A valine at the very end of the target sequence marked this site, sitting just beyond a helix and next to a hydrophobic patch edged with charged residues. The target was a colicin D immunity protein domain-containing protein from Pseudomonadota, and the binder was a nanobody of 121 residues.

Target sequence: MSAIDKYILLITQFVAGDVTEVQFETSYLRMFKSESMVLSEETYDVLNELFICVDAYCSDPHLRDEEDLDDLELLESAKEALKKLV

Starting nanobody: QVQLVESGGGLVQAGGSLRLSCAASGYTGSILAMGWFRQAPGKEREGVAAMLLAVPVTLYADSVKGRFTISRDKGKNTVYLQMDSLKPEDTATYYCAAASSLQLKGGDAQWGQGTQVTVSS

The two are predicted to dock like this:
């Protein structure tokens, strides 16, 4: 399975509701931070844009500030990334 | 050996509907993604709708969301694009794509010959 297919699969599982927001956050951050594969500039830019959104995600509304993403914003960011990757 | 056959294009007035179909044959493995792209003269090709077949997820361009619906025939490698509330800016050549990976934009994706959709004002 290519590196891109691994990202598409994880993002798809989140969009389909098969993993929770926190599970997606944990898995995505781990995958991106450990990424050593050579990616095209275009692909890297898409994955990095999503990484920035995932890193800004805050599940607790009491801890979330104006710059953080909520559950819906995270989902929409993941859908946008899928459109660019697929 | 791998073939994609599109049908359903044509001329329609604004506000009208068309239904495109695409039948894929000749695949030796599983098709994992199918979808529709379009290209208007002078513009870059853009994605319209896609379906990831194993984990059924559909994706739509913002410009067609709520108006277009991608669907499939159960047990067949056939997908449809129902296009409702058509606008002149939807005028383009529509291409079906299918892949044995999760990437329709990848180099291993197969493309149909295209079918013309023209929406008159």

All structures and binding outcomes here were predictions from modelled interfaces, with nothing measured. Numbering runs sequentially along each chain, without an antibody scheme.

Initially, the binder's CDR2 residues L52, V55 and V57 gathered around target T12, while binder L52, L59 and L104 met that terminal valine, V86. CDR3 also reached target I4, D5, I8 and L9 on one helix and K83 and K84 on another, and framework D62 formed a salt bridge with target K83. Each design put substitutions into the best binder so far, called the parent sequence.

With L59->F, predicted binding weakened. This CDR2 leucine had packed against target L82 and V86, whereas the phenylalanine design could not be placed with confidence. A rigid ring may have fitted that aliphatic surface less well than a branched chain.

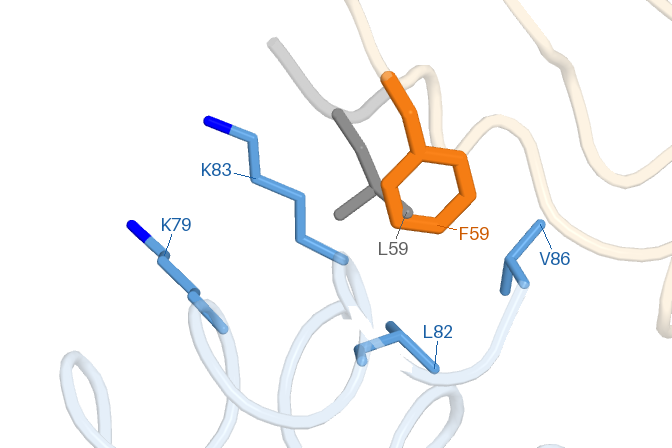
L59->F is shown near target K79, L82, K83 and V86, with the old side chain gray, the new one orange and target residues blue. Dashes in these pictures mark polar contacts in a single prediction; the discussion ignores those that don't recur across predictions.

The L59->F + L102->N design had diminished predicted binding. Binder L102, in CDR3, had rested on target I8 and L9, which offer no side-chain partner for a polar amide. No reliable pose emerged, and since L59->F was unfavorable alone, the asparagine's share remained unclear.

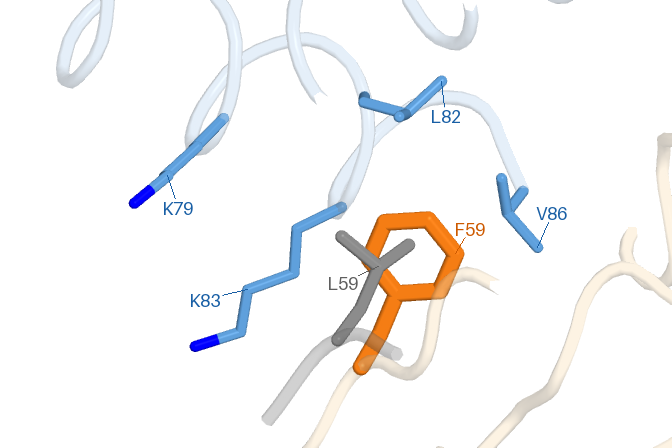
L59->F appears beside target K79, L82, K83 and V86.

The L59->Y + L104->H form was predicted to grip the target far less tightly. Both leucines had touched target V86, and the model found no dependable arrangement for their replacements. Polar rings plausibly made poor neighbors for a valine.

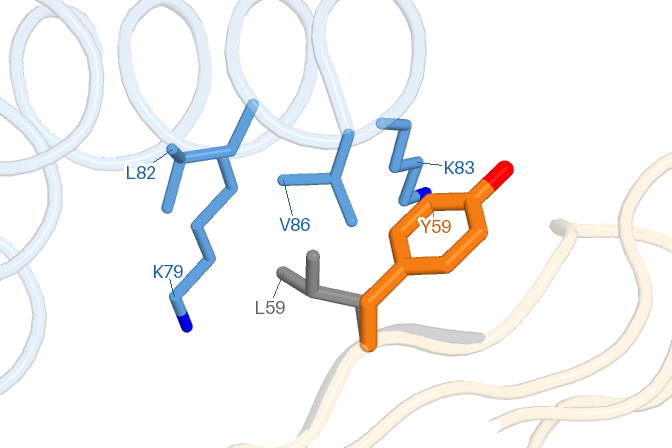
L59->Y is overlaid on the parent pose near target L82, K83 and V86.

For V55->H + L104->Y, the computed hold on the target was much looser. Binder V55 had lain against target T12, and binder L104 against V86. Both substitutions added bulk and polarity, but with the new pose uncertain, neither could be singled out.

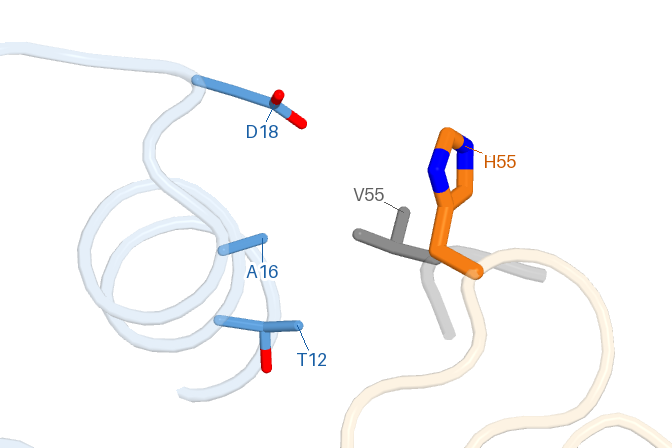
V55->H is overlaid on the parent pose near target T12, A16 and D18.

Compared with the parent sequence, V55->I + L102->F showed essentially no change in predicted affinity. Binder I55 kept the contact with target T12. Binder F102 still covered target I8 and L9, and added packing and a backbone hydrogen bond with D5. This patch apparently had room for a ring, but the pair brought no net benefit and was not kept.

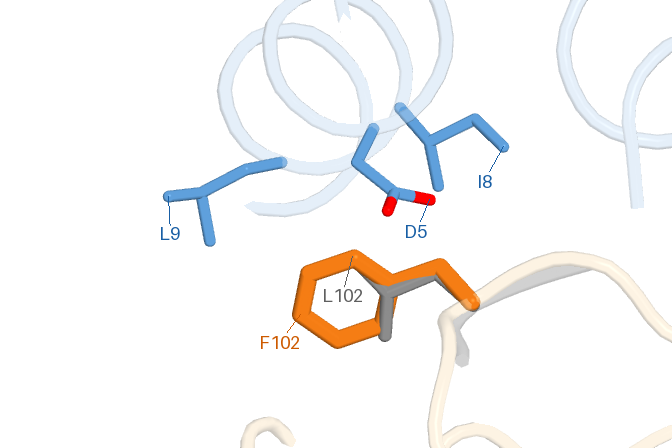
L102->F is shown with target D5, I8 and L9.

Once Q103->Y + K105->W was made, the modelled grip loosened sharply. In CDR3, Q103 had touched target I4 and hydrogen-bonded to D5, while K105 had bonded to the backbone of target K83 and K84. The variant had no trustworthy pose. Tryptophan cannot reach backbone carbonyls as a flexible lysine does, which may have contributed.

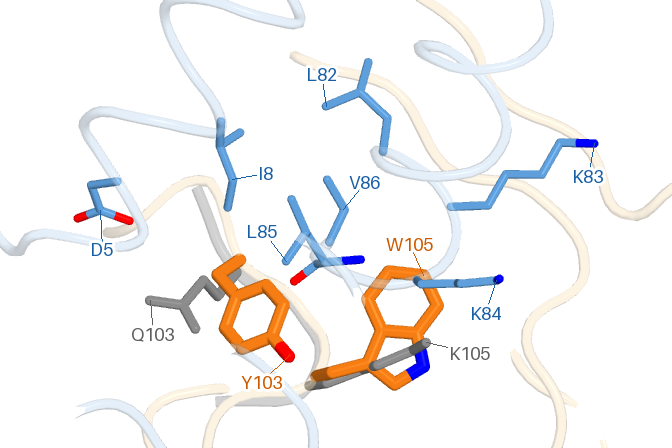
Q103->Y + K105->W is overlaid on the parent pose near target D5, I8 and K83 through V86.

With V55->I + L59->W, predicted binding fell steeply, and no convincing complex formed in the model. Isoleucine at binder position 55 had already been accommodated beside target T12 in another pairing. Suspicion therefore fell on the large indole replacing the leucine against target L82 and V86.

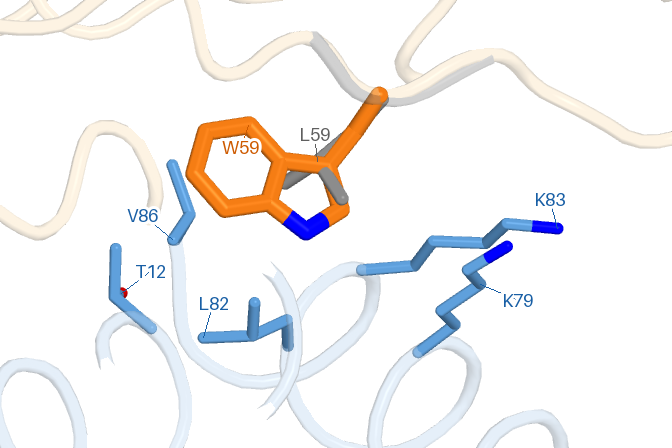
L59->W is overlaid on the parent pose near target T12, L82, K83 and V86.

The V55->A + L59->D design had greatly diminished computed binding, with its placement unresolved. Alanine offered less surface to target T12, and aspartate put a charge where leucine had met target L82 and V86. Burying a carboxylate is costly, though either substitution could have mattered.

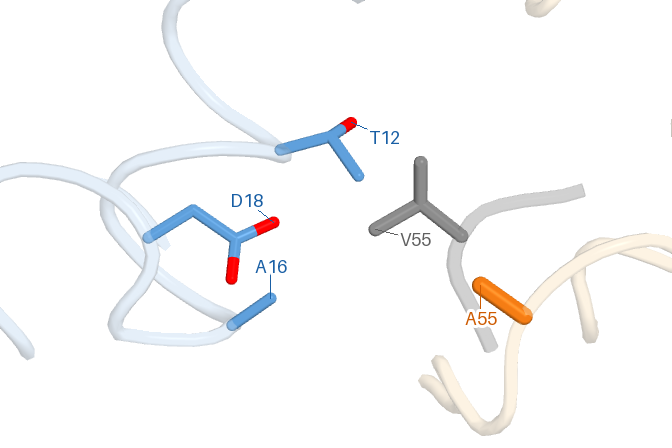
V55->A is overlaid on the parent pose near target T12, A16 and D18.

The L102->I + L104->F form was expected to hold the target far less tightly. The leucines had served target I8 and L9, and V86, respectively. Both replacements were hydrophobic, yet no credible pose resulted, suggesting that shape mattered as well as greasiness.

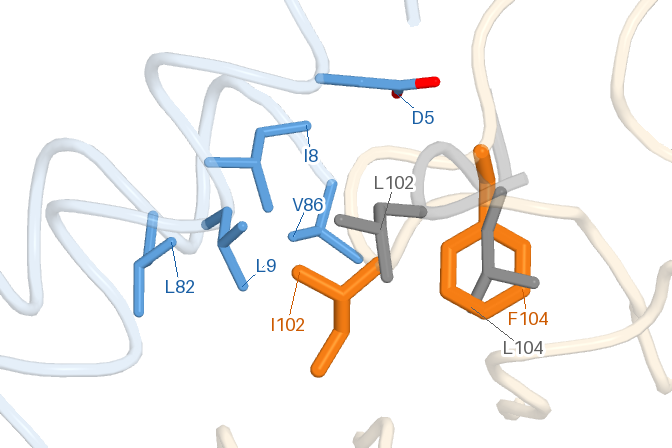
L102->I + L104->F is overlaid on the parent pose near target D5, I8, L9, L82 and V86.

For L52->D, the predicted hold was much looser. This CDR2 leucine had spanned target T12 and V86, and the aspartate design could not be docked reliably. As a lone substitution, it implicated position 52 directly, probably because a short, charged side chain suited this nonpolar setting poorly.

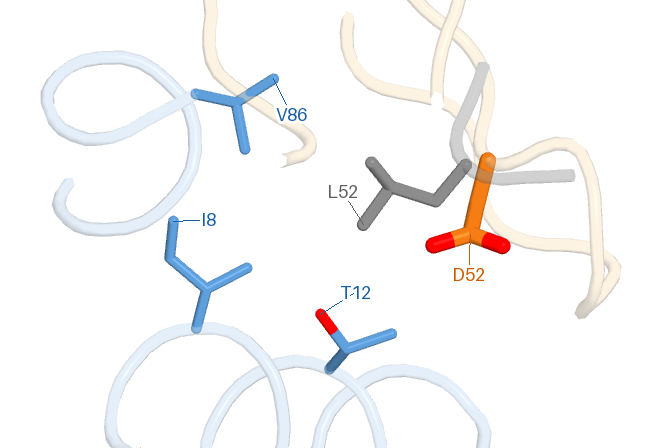
L52->D is overlaid on the parent pose near target I8, T12 and V86.

Relative to the parent sequence, L59->W + Q103->Y showed a large loss of predicted affinity. Rings replaced the binder's leucine at target L82 and V86 and its glutamine at target I4 and D5. Crowding was a reasonable guess, but the pose was too uncertain to confirm it.

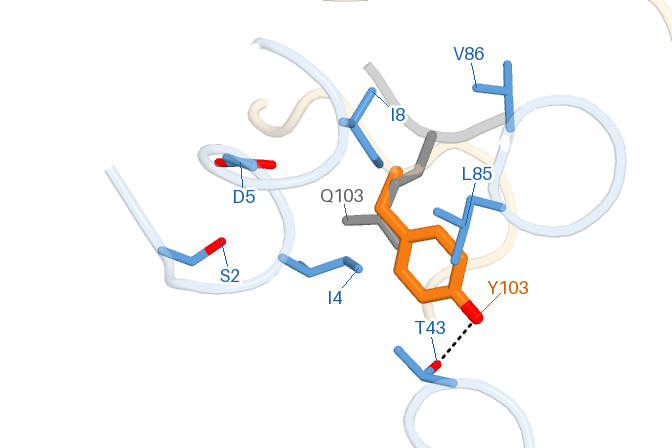
Q103->Y is shown near target I4, D5, I8, L85 and V86.

Once V57->L + Q103->S was made, the binder was predicted to grip more tightly. Binder L57 kept target T12 but gave up the valine's contacts with V15 and A16, and binder V55 left T12. Binder S103 stayed against target I4, trading the hydrogen bond to D5 for one to the L85 backbone. Nearby, binder L102 gained a backbone hydrogen bond with target D5, and binder K105 packed against K84. The smaller serine may have let CDR3 settle differently, although neither substitution was tested alone. This design became the parent sequence.

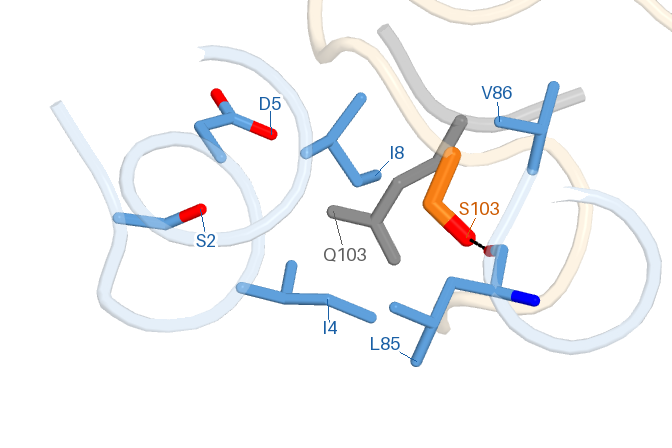
Q103->S is shown near target I4, D5, I8, L85 and V86.

With K105->R, modelled binding improved. The lysine had hydrogen-bonded to the backbone of target K83 and K84 and packed on K84. Arginine retained all of this and also lay against L85 and V86. Carbonyls exposed at a helix end welcome a positive donor, and the broad guanidinium group seemingly covered more of that end. R105 was carried forward.

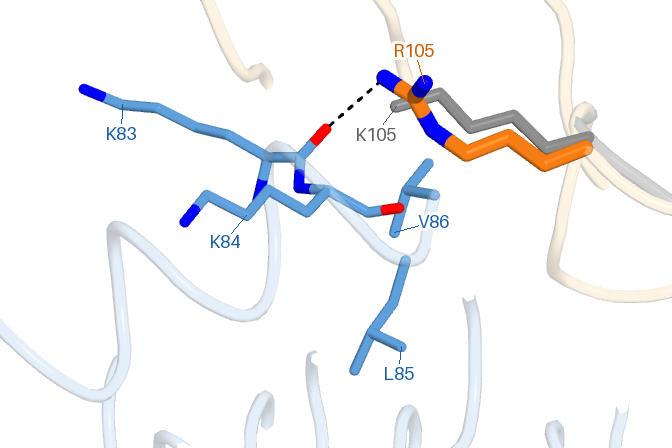
K105->R is shown with target K83, K84, L85 and V86.

The S100->A + G106->T design had enhanced predicted binding. Neither CDR3 position had made a steady target contact before. Binder A100 still made none, but T106 now packed against target I4, supplying a side chain where glycine had none. That contact was the visible explanation, though alanine could have helped indirectly through loop shape. Both substitutions joined the parent sequence.

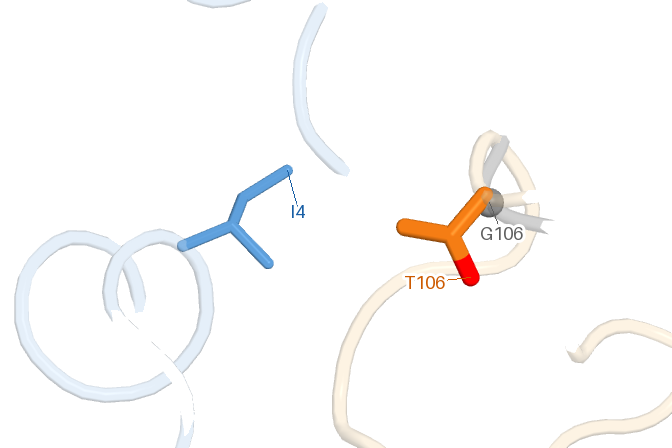
G106->T is shown beside target I4.

The L104->V form was computed to grip less tightly. In the parent sequence, binder L104 both packed on target V86 and shared a main-chain hydrogen bond with it. Valine kept the bond but lost the packing, and binder S103 lost touch with target I4. The shorter side chain apparently lacked the necessary reach.

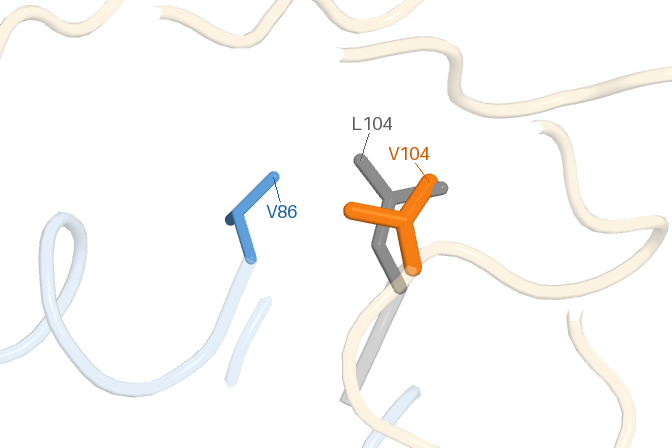
L104->V is shown beside target V86.

For L59->P + L102->Y, the expected hold was far looser. Binder L59 had by now been touching target L82, K83 and V86, and proline lost L82. Binder Y102 preserved the leucine's contacts with target D5, I8 and L9, while binder L52 regained V86. Proline's short reach and constrained backbone were plausible causes, but the tyrosine could not be cleared.

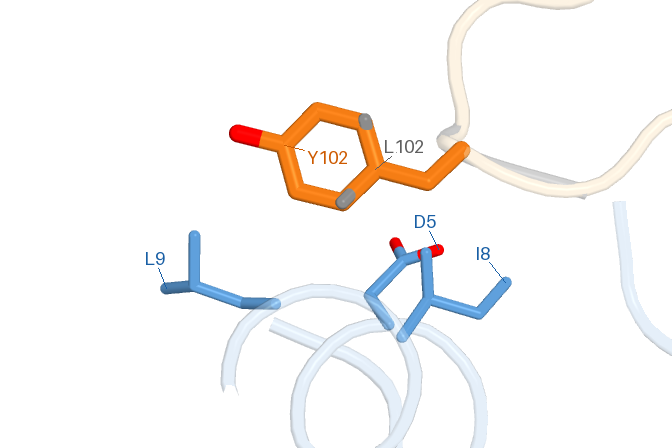
L102->Y is shown with target D5, I8 and L9.

Against the parent sequence, L102->H showed a loss of predicted affinity. Histidine kept the contacts with target D5, I8 and L9 and even added a hydrogen bond to D5. Elsewhere, binder L52 picked up target V86 while binder L57 lost L82. The extra bond perhaps failed to repay the cost of placing a polar ring on hydrophobic side chains.

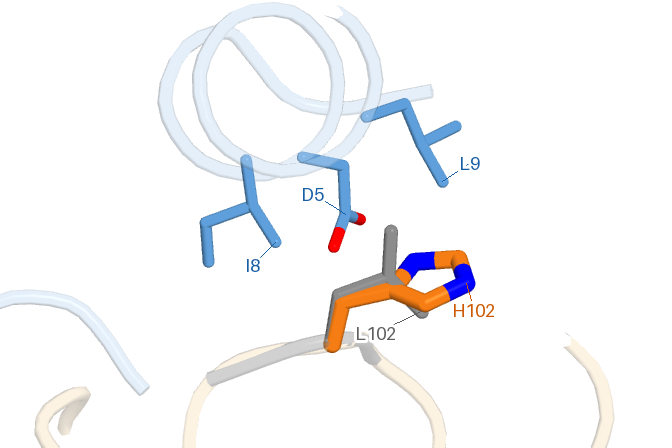
L102->H is shown with target D5, I8 and L9.

Once R105->H was made, the modelled grip loosened. Histidine still touched target L85 and V86, but the hydrogen bonds to the K83 and K84 backbone disappeared, along with the packing on K84. Shorter and mostly uncharged, it was probably unable to cap the helix end.

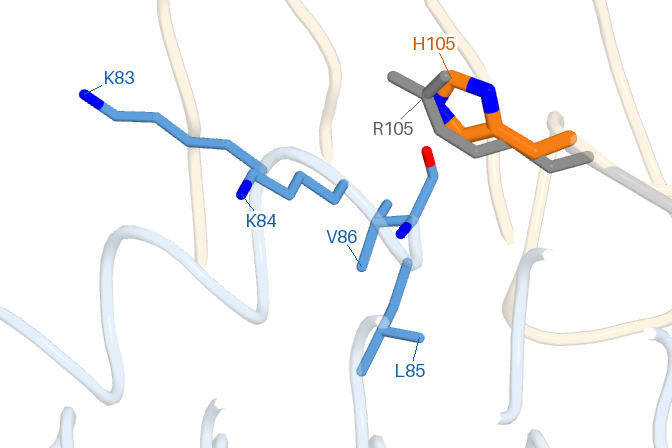
R105->H is shown with target K83, K84, L85 and V86.

With L102->F + S103->F, predicted binding weakened greatly, leaving no well-defined pose. Binder L102 had covered target D5, I8 and L9, and S103 had sat between target I4 and the L85 backbone. Phenylalanine at 102 had been tolerated in an earlier background, so the likelier problem was replacing the small serine with a bulky ring lacking a hydroxyl.

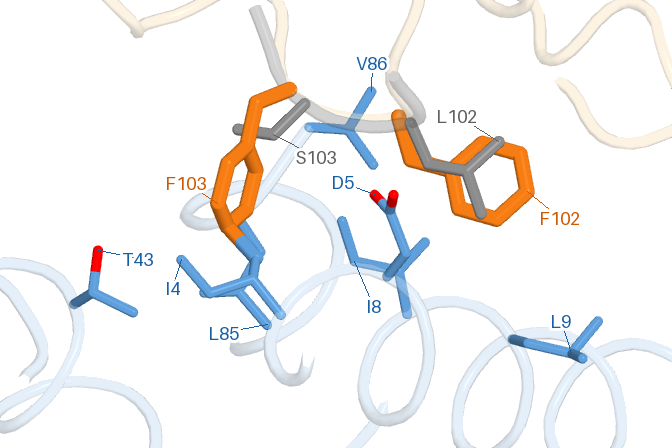
L102->F + S103->F is shown near target I4, D5, I8, L9, L85 and V86.

The best design overall carried V57->L + S100->A + Q103->S + K105->R + G106->T. Its predicted binding was far better than that of the starting nanobody, and its modelled interface was moderately confident.

Final nanobody: QVQLVESGGGLVQAGGSLRLSCAASGYTGSILAMGWFRQAPGKEREGVAAMLLAVPLTLYADSVKGRFTISRDKGKNTVYLQMDSLKPEDTATYYCAAAASLSLRTGDAQWGQGTQVTVSS

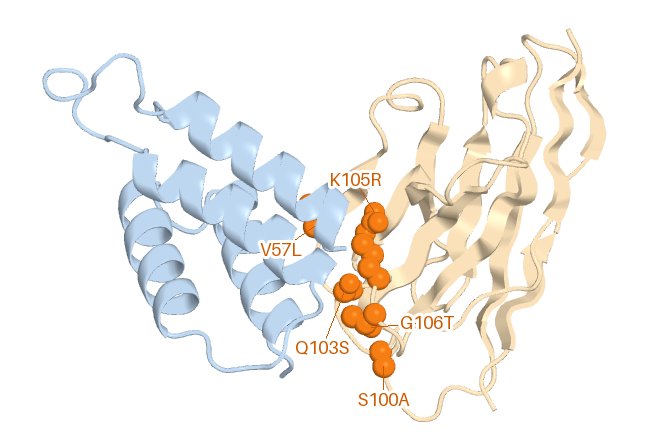
The whole final complex is shown with the target pale blue, the binder pale orange and the side chains that differ from the start as orange spheres.

Taken together, the predictions favored well-fitted aliphatic side chains on the hydrophobic patch and hydrogen bonds to the backbone at the target's end. Leucine was preferred at binder position 59 against target L82, K83 and V86, at 104 against V86, and at 102 over D5, I8 and L9, where phenylalanine also seemed tolerable. Position 105 called for a long, positive donor, with arginine best at engaging the K83 and K84 backbone. A small serine at 103 bonded to target L85, threonine at 106 covered I4, and leucine at 57 met T12 and L82, although each of these arrived with a partner substitution. Framework D62 kept its salt bridge to target K83, despite lying near the like-charged E80.

The models argued against aspartate at 52, histidine at 102 or 105, and shortening 104 to valine. Every design that replaced L59 or put an aromatic ring at 103 or 104 also had weaker predicted binding, though most of that evidence came from paired substitutions. Around the terminal valine, the predictions favored keeping the leucines and avoiding aromatic bulk.